Biochemist: Our target is a ubiquitin-like domain-containing protein from Lymnaeoidea, possibly just one domain of it, and the binder is a nanobody. Residues are numbered straight along each chain, not by an antibody scheme.
Target: MMSGDAVRYCRIEFHCQINQRTISLHQADCGTLTRIMNLKKDLENVFGLPPDQQEWYIREIQLHNEQNLQYYGIKDNSGNRNPFKIFVKNR
Starting binder: QVQLQESGGGLVQPGGSLRLSCAASGFISDYNIMRWYRQAPGEEREFVAYILLAVNLTNYADSVKGRFTISRDNGKNTLYLQMNSLKPEDTAVYFCVASTRSGNKSWGQGTQVTVSS

The predicted pose of the binder on its target:
């Protein structure tokens, strides 16, 4: 019996700004317990940025690679029409 | 290690539809990607579709884009391939594959799909 394997997702709207240019918007369902480094790897082609050049922010707080979204209080928002916002900029 | 069992293959007429299932058993928290491959007689194995589990994103080979849909249920233990508008060139054994981020792969045994009039 596979207990504890359910993945909880949160709908994220990424506001991605490369070199202070126009912000592009991207949405994805992100596993809340997935390490942020792994989310960055999976979204590399979405942003057009390698993981080591992606800086993720919630307001003023930079998200660290070894943590997950749940650590920052981001929980499953199934049925919620307001995706959680993460700002992404390049290094 | 995950174990995979495909089902849903069969004989279908051109233009028809089939839905393949891939039941996963075992612990899958270390797996980042699930894929469908296919292999026709005398041909090399061909990529069909994948899904990235952590971000729920999908991608398809050009030959199936618009006709096939990869998906999984919210329990996350079953992968599907919905195949519409089937053509004779879709005839193949279809394999489900799960991969870890370290590159380890687990393959199913395959399920036969035959498209002929």
């Amino acid at each position: 019996m596979m207990s504890g394997d359910a993945v909880r997702y949160c709908r994220i709207e990424f506001h991605c700004q490369i070199n202070q240019r126009t912000i592009s918007l991207h949405q994805a369902d992100c596993g809340t317990l997935t390490r942020i480094m792994n989310l960055k790897k999976d979204l590399e082609n979405v942003f057009g940025l390698p993981p080591d050049q992606q800086e993720w922010y919630i307001r003023e707080i930079q998200l660290h690679n070894e943590q997950n979204l749940q650590y920052y209080g981001i929980k499953d928002n199934s049925g919620n029409r307001n995706p959680f916002k993460i700002f992404v900029k390049n290094r | 290690q995950v174990q995979l069992q495909e089902s849903g293959g069969g004989l279908v007429q051109p233009g028809g539809s089939l839905r393949l299932s891939c039941a996963a058993s075992g612990f899958i928290s270390d797996y980042n990607i699930m894929r469908w491959y296919r292999q026709a007689p005398g041909e090399e194995r061909e990529f069909v579709a994948y899904i990235l589990l952590a971000v729920n994103l999908t991608n398809y080979a050009d030959s199936v884009k618009g006709r096939f849909t990869i998906s999984r249920d919210n329990g996350k233990n079953t992968l599907y391939l919905q195949m519409n508008s089937l053509k004779p060139e879709d005839t193949a054994v279809y394999f489900c594959v799960a991969s870890t981020r370290s590159g380890n792969k687990s393959w199913g045994q395959g399920t036969q799909v035959t498209v002929s009039s």
How does the starting design sit?

Structural biologist: Mostly on its CDR2 loop. On the target, the site combines a helix carrying N38, K41, D42 and L43, strands carrying Y9 and A28 to G31, and the loops around M1 to V7 and T34. In CDR2, L52 and V55 lie against D42, and V55 also touches L43. L53 and A54 hydrogen-bond through their backbones to Y9 and G31, and N56 rests on Y9. From CDR3, R101 forms a salt bridge with D42 and touches N38. In the framework, R72 hydrogen-bonds to Y9 and N77 touches M2. Keep in mind that the structures and the binding effects we discuss are all reasonable guesses from a prediction model, and none has been measured.

Biochemist: Start with F27M/V55T/R101L, one mutation in each CDR loop. If we swap in that variant, does the binder hold onto the target any differently?

Structural biologist: Yes, it is predicted to lose hold, and by a wide margin. The model can no longer place the binder with any confidence. F27 has no steady target contact to lose, but V55 touches D42 and L43, and R101 pairs with D42. Leucine at 101 can neither match that negative charge nor hydrogen-bond to it, which probably hurts, though three mutations together don't let us assign blame. The parent sequence stays as it is.

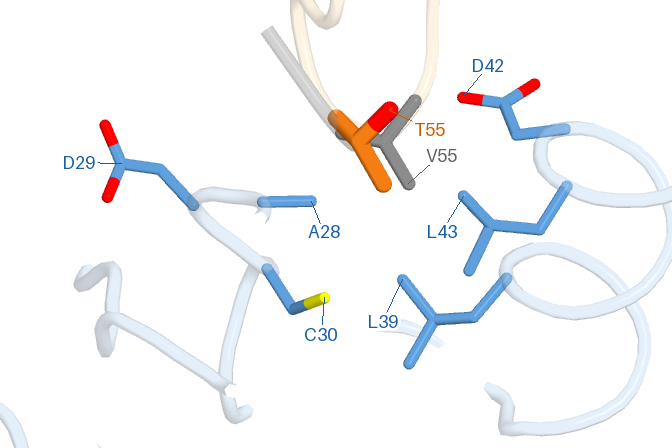
Close-up of V55T, with the old side chain in gray, the new one in orange and target residues including D42 and L43 in blue. In every panel, a dashed line is a polar contact in that particular model; the discussion ignores those that don't recur across predictions.

Biochemist: Next, two neighbors in CDR2. What does A54W/V55M do to the binder's affinity for the target?

Structural biologist: It lowers it sharply, according to the prediction, and again no reliable placement comes out. In the parent sequence, A54 touches T34 and its backbone bonds to the backbone of G31, while V55 covers D42 and L43. With no dependable new contacts to read, we can't say which mutation does the damage, or why. The parent sequence is unchanged.

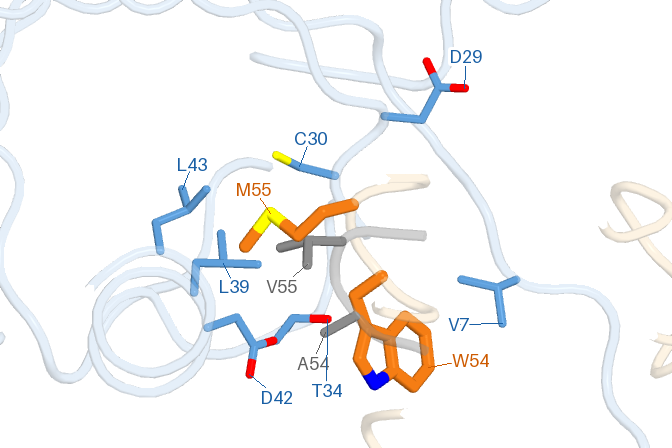
Close-up of V55M and A54W, with target residues including T34, D42 and L43.

Biochemist: Now A54P/N56L/L57F, all in CDR2. Is the binding of the binder to the target lower or higher after those mutations?

Structural biologist: Much lower, by the model's estimate, with the binding position lost. A54 supplies the backbone bond to G31, N56 lies on Y9, and L57 only grazes L43 and V46. Proline stiffens the backbone, so it may disturb the link to G31, but the other two mutations could contribute as well. We keep the parent sequence.

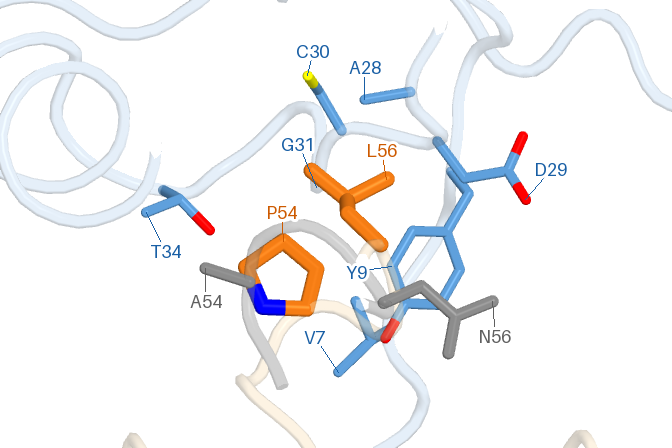
Close-up of A54P and N56L laid onto the earlier design's pose, with target residues including Y9, G31 and T34.

Biochemist: Here is a single mutation, L52V. Does the binder hold on any differently?

Structural biologist: Yes, it is expected to lose hold badly. L52 lies against D42 on the target's helix, and with valine the model finds no trustworthy arrangement. Valine is the shorter side chain, so it may reach D42 less well. Since nothing else changes, the drop belongs to this mutation. The parent sequence still has L52.

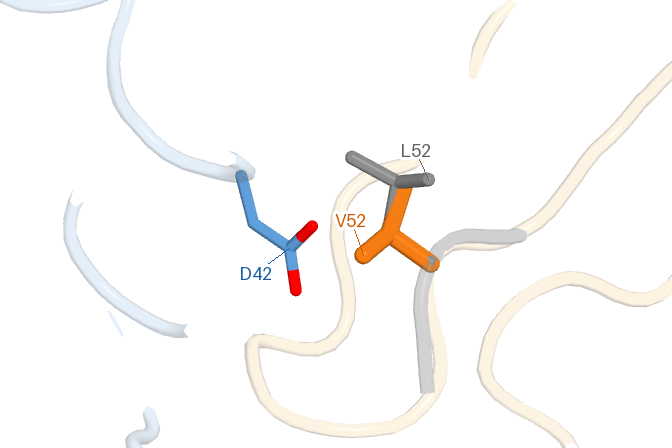
Close-up of L52V laid onto the earlier design's pose, with target residue D42.

Biochemist: What does F27M/N32G/L52Q do to the affinity? That is two changes in CDR1 and one in CDR2.

Structural biologist: The prediction is a large decrease, and the complex is no longer placed with confidence. F27 has no steady partner, N32 makes slight contact with D42, and L52 covers D42 more fully. Glycine removes the side chain at 32 altogether, which may weaken the hold near D42, but the three effects can't be separated. None of these mutations is kept.

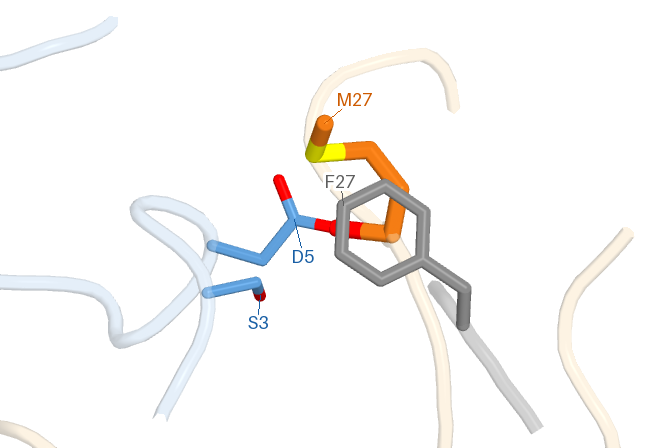
Close-up of F27M, with target residues S3 and D5.

Biochemist: And F27Y alone: is binding lower or higher?

Structural biologist: Neither; it is predicted to be essentially the same. F27 has no steady contact with the target, and neither does Y27. Tyrosine is phenylalanine plus a hydroxyl, and here that hydroxyl seems to find nothing on the target to engage. With no gain, the parent sequence keeps F27.

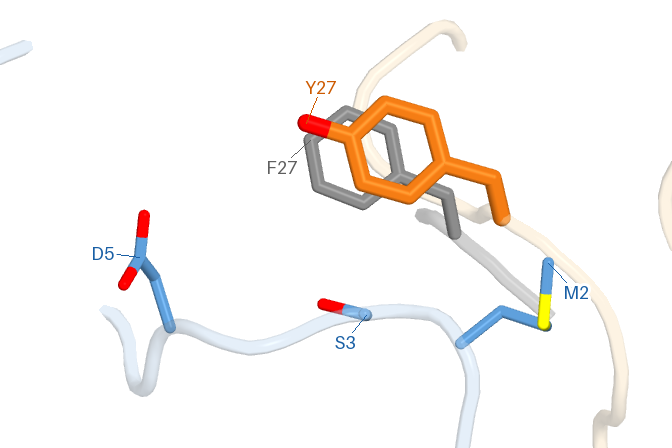
Close-up of F27Y, with target residues M2, S3 and D5.

Biochemist: Back to position 52 with L52K. Does the binder hold on any differently?

Structural biologist: Yes, the model has it holding on better. L52 only lies against D42, whereas K52 keeps that contact and its side chain adds a hydrogen bond to the backbone of D42. Lysine's positive charge also suits an acidic neighbor, a likely part of the gain. This is a single mutation, so the credit is its own. K52 joins the parent sequence.

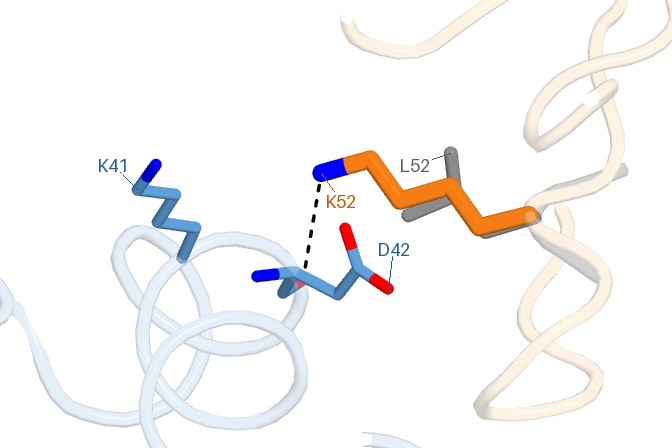
Close-up of L52K, with target residues K41 and D42.

Biochemist: With K52 in place, what does S29N/L53D do to the affinity?

Structural biologist: It is predicted to lower it a great deal, and the model loses track of where the binder sits. S29, in CDR1, has no steady contact. L53, in CDR2, bonds to Y9 through its backbone, which a new side chain need not remove. The contacts therefore don't explain the result, and the two mutations aren't separated. The parent sequence stands.

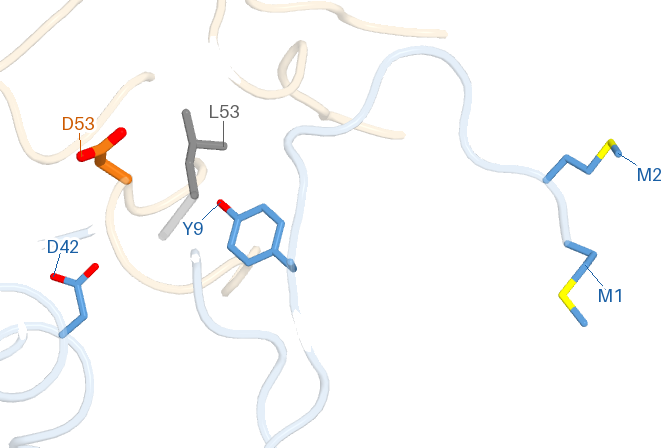
Close-up of L53D, with target residues including M1, Y9 and D42.

Biochemist: Try I28Y/A54W/V55R, one change in CDR1 and two in CDR2. Is binding lower or higher?

Structural biologist: Far lower, as computed, with no dependable pose. I28 touches M2 and S3 in the target's N-terminal loop, A54 touches T34 and bonds to G31, and V55 covers D42 and L43. Arginine at 55 puts a charge beside greasy L43, which may be a poor match, but any of the three could be at fault. We return to the parent sequence with K52.

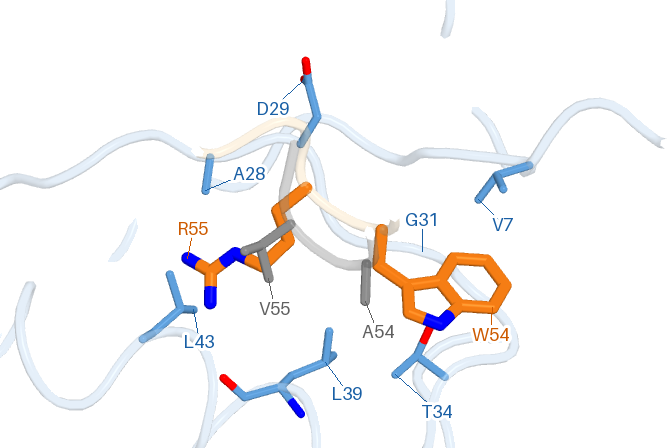
Close-up of A54W and V55R laid onto the earlier design's pose, with target residues including G31, T34 and L43.

Biochemist: Same two loops, with I28V/A54F. Does the binder hold on any differently?

Structural biologist: Yes, it is predicted to hold on better. F54 keeps the backbone bond to G31 and the contact with T34, and adds V7. V28, by contrast, only brushes M1 and M2, where I28 had fuller contact with M2 and S3. The larger greasy surface of phenylalanine against V7 is a plausible source of the gain, but the two mutations come as a pair and neither is proven alone. Both V28 and F54 enter the parent sequence.

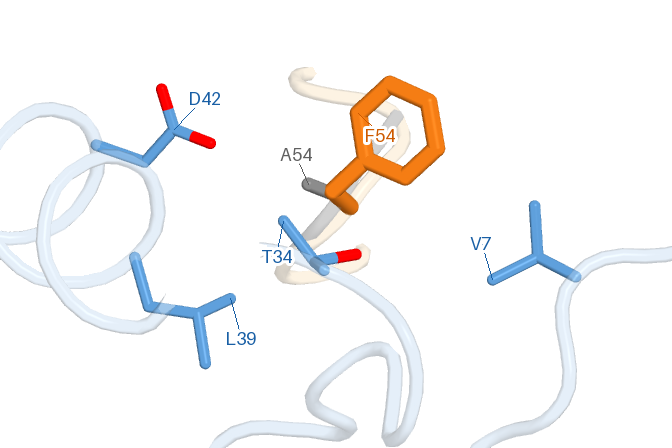
Close-up of A54F, with target residues V7, T34, L39 and D42.

Biochemist: What does L57H, at the far end of CDR2, do to the affinity?

Structural biologist: It lowers it steeply in the prediction, and the binder has no settled position. In the current parent sequence L57 lies against A28 on the target's strand. Histidine is more polar than leucine, so it probably suits that small greasy neighbor less well. The mutation is alone, so the loss is its own, and L57 stays.

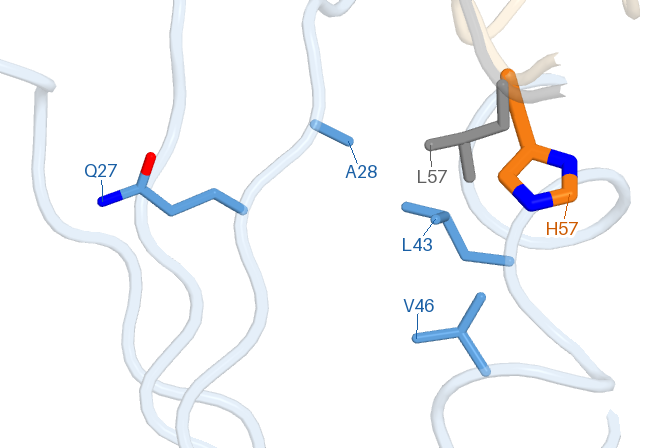
Close-up of L57H, with target residues Q27, A28, L43 and V46.

Biochemist: Now V28I/L53F/N56Q. The first puts back the original isoleucine. Is binding lower or higher?

Structural biologist: Lower, the model predicts, though not as drastically as in the designs whose placement collapses. I28 loses even the light touch on M1 and M2. F53 keeps the backbone bond to Y9. Q56 still touches Y9 and D29 but gives up the hydrogen bond that N56 makes to D29. That lost bond may matter, perhaps because the longer side chain fits less well, but the mutations aren't tested apart. None is carried forward.

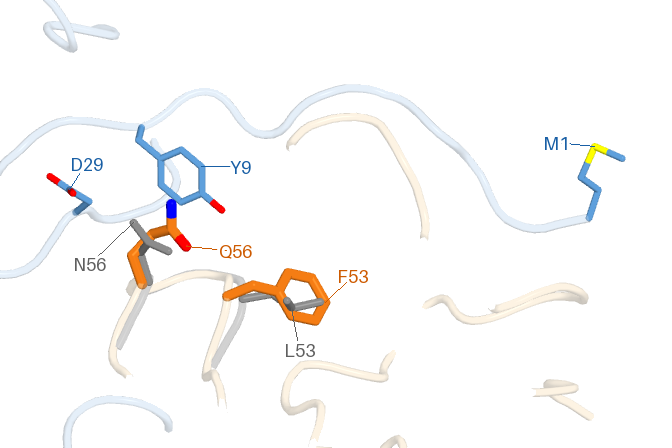
Close-up of N56Q and L53F, with target residues M1, Y9 and D29.

Biochemist: Three greasy replacements in CDR2: K52I/F54L/V55L. Does the binder hold on any differently?

Structural biologist: Yes, it is predicted to lose hold heavily, with no convincing pose. K52 hydrogen-bonds to the backbone of D42, F54 covers V7 and T34, and V55 touches D42 and L43. Isoleucine can't replace lysine's charge or its hydrogen bond, a probable part of the loss, though the other two mutations may share it. The parent sequence keeps K52, F54 and V55.

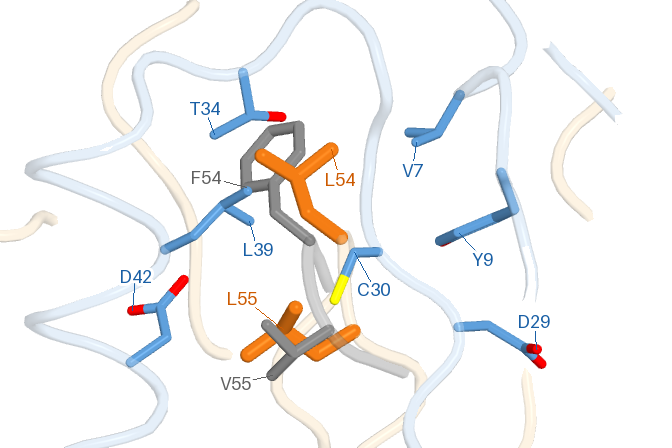
Close-up of F54L and V55L laid onto the earlier design's pose, with target residues including V7, T34 and D42.

Biochemist: In CDR3, what does R101N do to the affinity?

Structural biologist: It is predicted to lower it greatly, even though the contacts can still be read. R101 touches N38, hydrogen-bonds to its backbone and forms the salt bridge with D42. N101 hydrogen-bonds to D42 and touches K41, but loses N38. Nearby, F54 shifts onto N38 and D42 and leaves V7. Asparagine is much shorter than arginine, so it probably can't span the same surface. R101 remains.

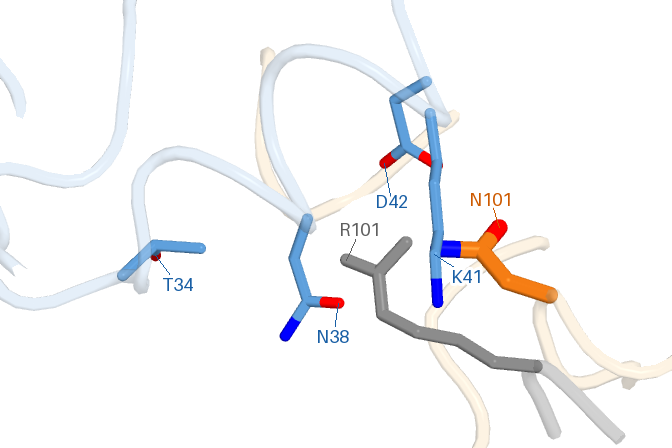
Close-up of R101N, with target residues T34, N38, K41 and D42.

Biochemist: Back in CDR2 with L53Y/V55F/N56E. Is binding lower or higher?

Structural biologist: Much lower, in the model's view, and the pose is gone. L53 gives the backbone bond to Y9, V55 touches D42 and L43, and N56 lies on Y9 and D29 with a hydrogen bond to D29. Glutamate would bring a negative charge up to the negative D29, a likely source of repulsion, but the other mutations may weigh in too. The parent sequence is unchanged.

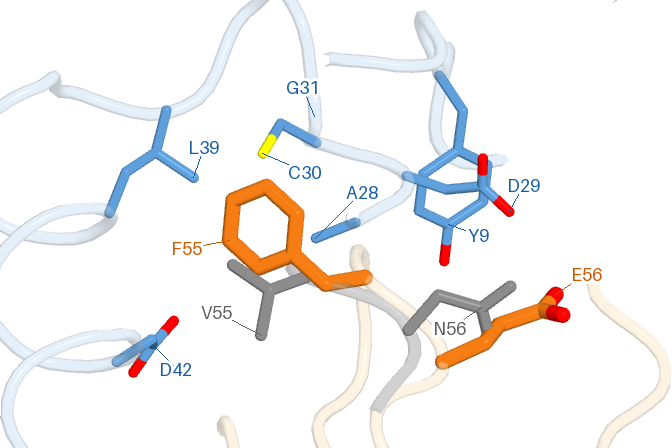
Close-up of V55F and N56E laid onto the earlier design's pose, with target residues including Y9, D29 and D42.

Biochemist: Consider G26Y/F27L/R101Y, two changes in CDR1 and one in CDR3. Does the binder hold on any differently?

Structural biologist: Yes, better, according to the prediction. Y101 gives up the salt bridge and the bond to the backbone of N38, but it touches N38, K41 and D42 and hydrogen-bonds to D42. Tyrosine is large and can still form polar contacts, which may make up for the missing charge. Y26 has no steady contact and L27 only skims M1 and M2, yet neither is tested separately, so the gain belongs to the set. All three mutations are carried forward.

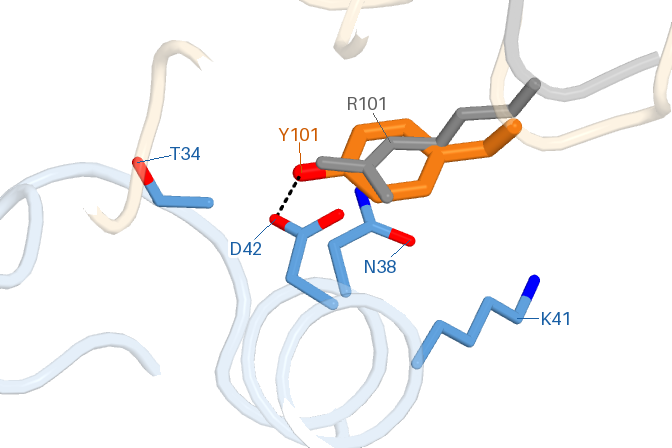
Close-up of R101Y, with target residues T34, N38, K41 and D42.

Biochemist: So which design comes out on top?

Structural biologist: This one, with G26Y, F27L, I28V, L52K, A54F and R101Y relative to the start. Its predicted gain over the starting design is large, and the model is confident of the interface. Whether it really binds is unknown.
Final binder: QVQLQESGGGLVQPGGSLRLSCAASYLVSDYNIMRWYRQAPGEEREFVAYIKLFVNLTNYADSVKGRFTISRDNGKNTLYLQMNSLKPEDTAVYFCVASTYSGNKSWGQGTQVTVSS

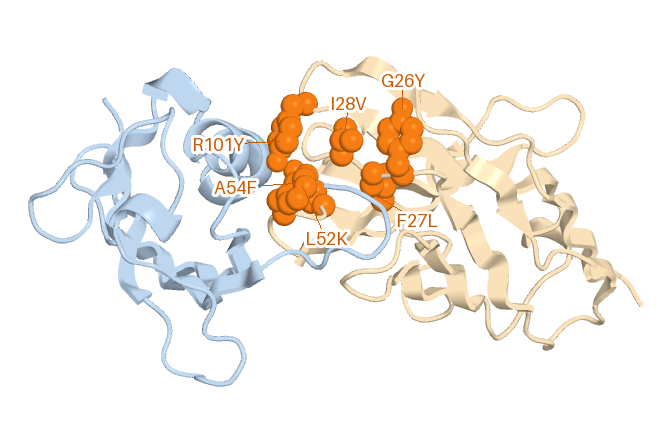
The whole final complex, with the target in pale blue, the binder in pale orange and the side chains that differ from the start as orange spheres.

Biochemist: What does this target want from a binder, then?

Structural biologist: The predictions favor a CDR2 loop that spans the helix and the strands, with CDR3 closing over the helix. D42 is the centerpiece. Position 52 favors lysine, which suits its acidity; valine fails there alone, and glutamine and isoleucine fail in combinations. Position 101 favors a large side chain that can also make polar contacts. Arginine serves and tyrosine appears in the best design, so a positive charge isn't essential. Asparagine looks too short, and leucine fails alongside other changes.

Biochemist: And the rest of CDR2?

Structural biologist: Position 54 favors phenylalanine over V7 and T34, with its backbone bonded to G31. Tryptophan, proline and leucine all do badly there, but always in company. V55 is best left alone, since threonine, methionine, arginine, leucine and phenylalanine all sit in losing combinations. N56 is worth keeping for its bond to D29, and glutamate looks risky beside that acid. L57 should stay greasy, as histidine fails on its own. L53 works through its backbone, and no replacement tried there helps, though none is tested alone.

Biochemist: What about CDR1 and the framework?

Structural biologist: N32 hydrogen-bonds to D42 in the final design, so it deserves keeping. Positions 26 to 28 touch the target little or not at all, and their share in the gains remains unresolved. In the framework, R72 bonds to Y9 and N74 to the backbone of V7, and both are sensible to preserve. Above all, the predictions warn against trading away polar partners for D42 and D29, or disturbing the tight stretch around V55.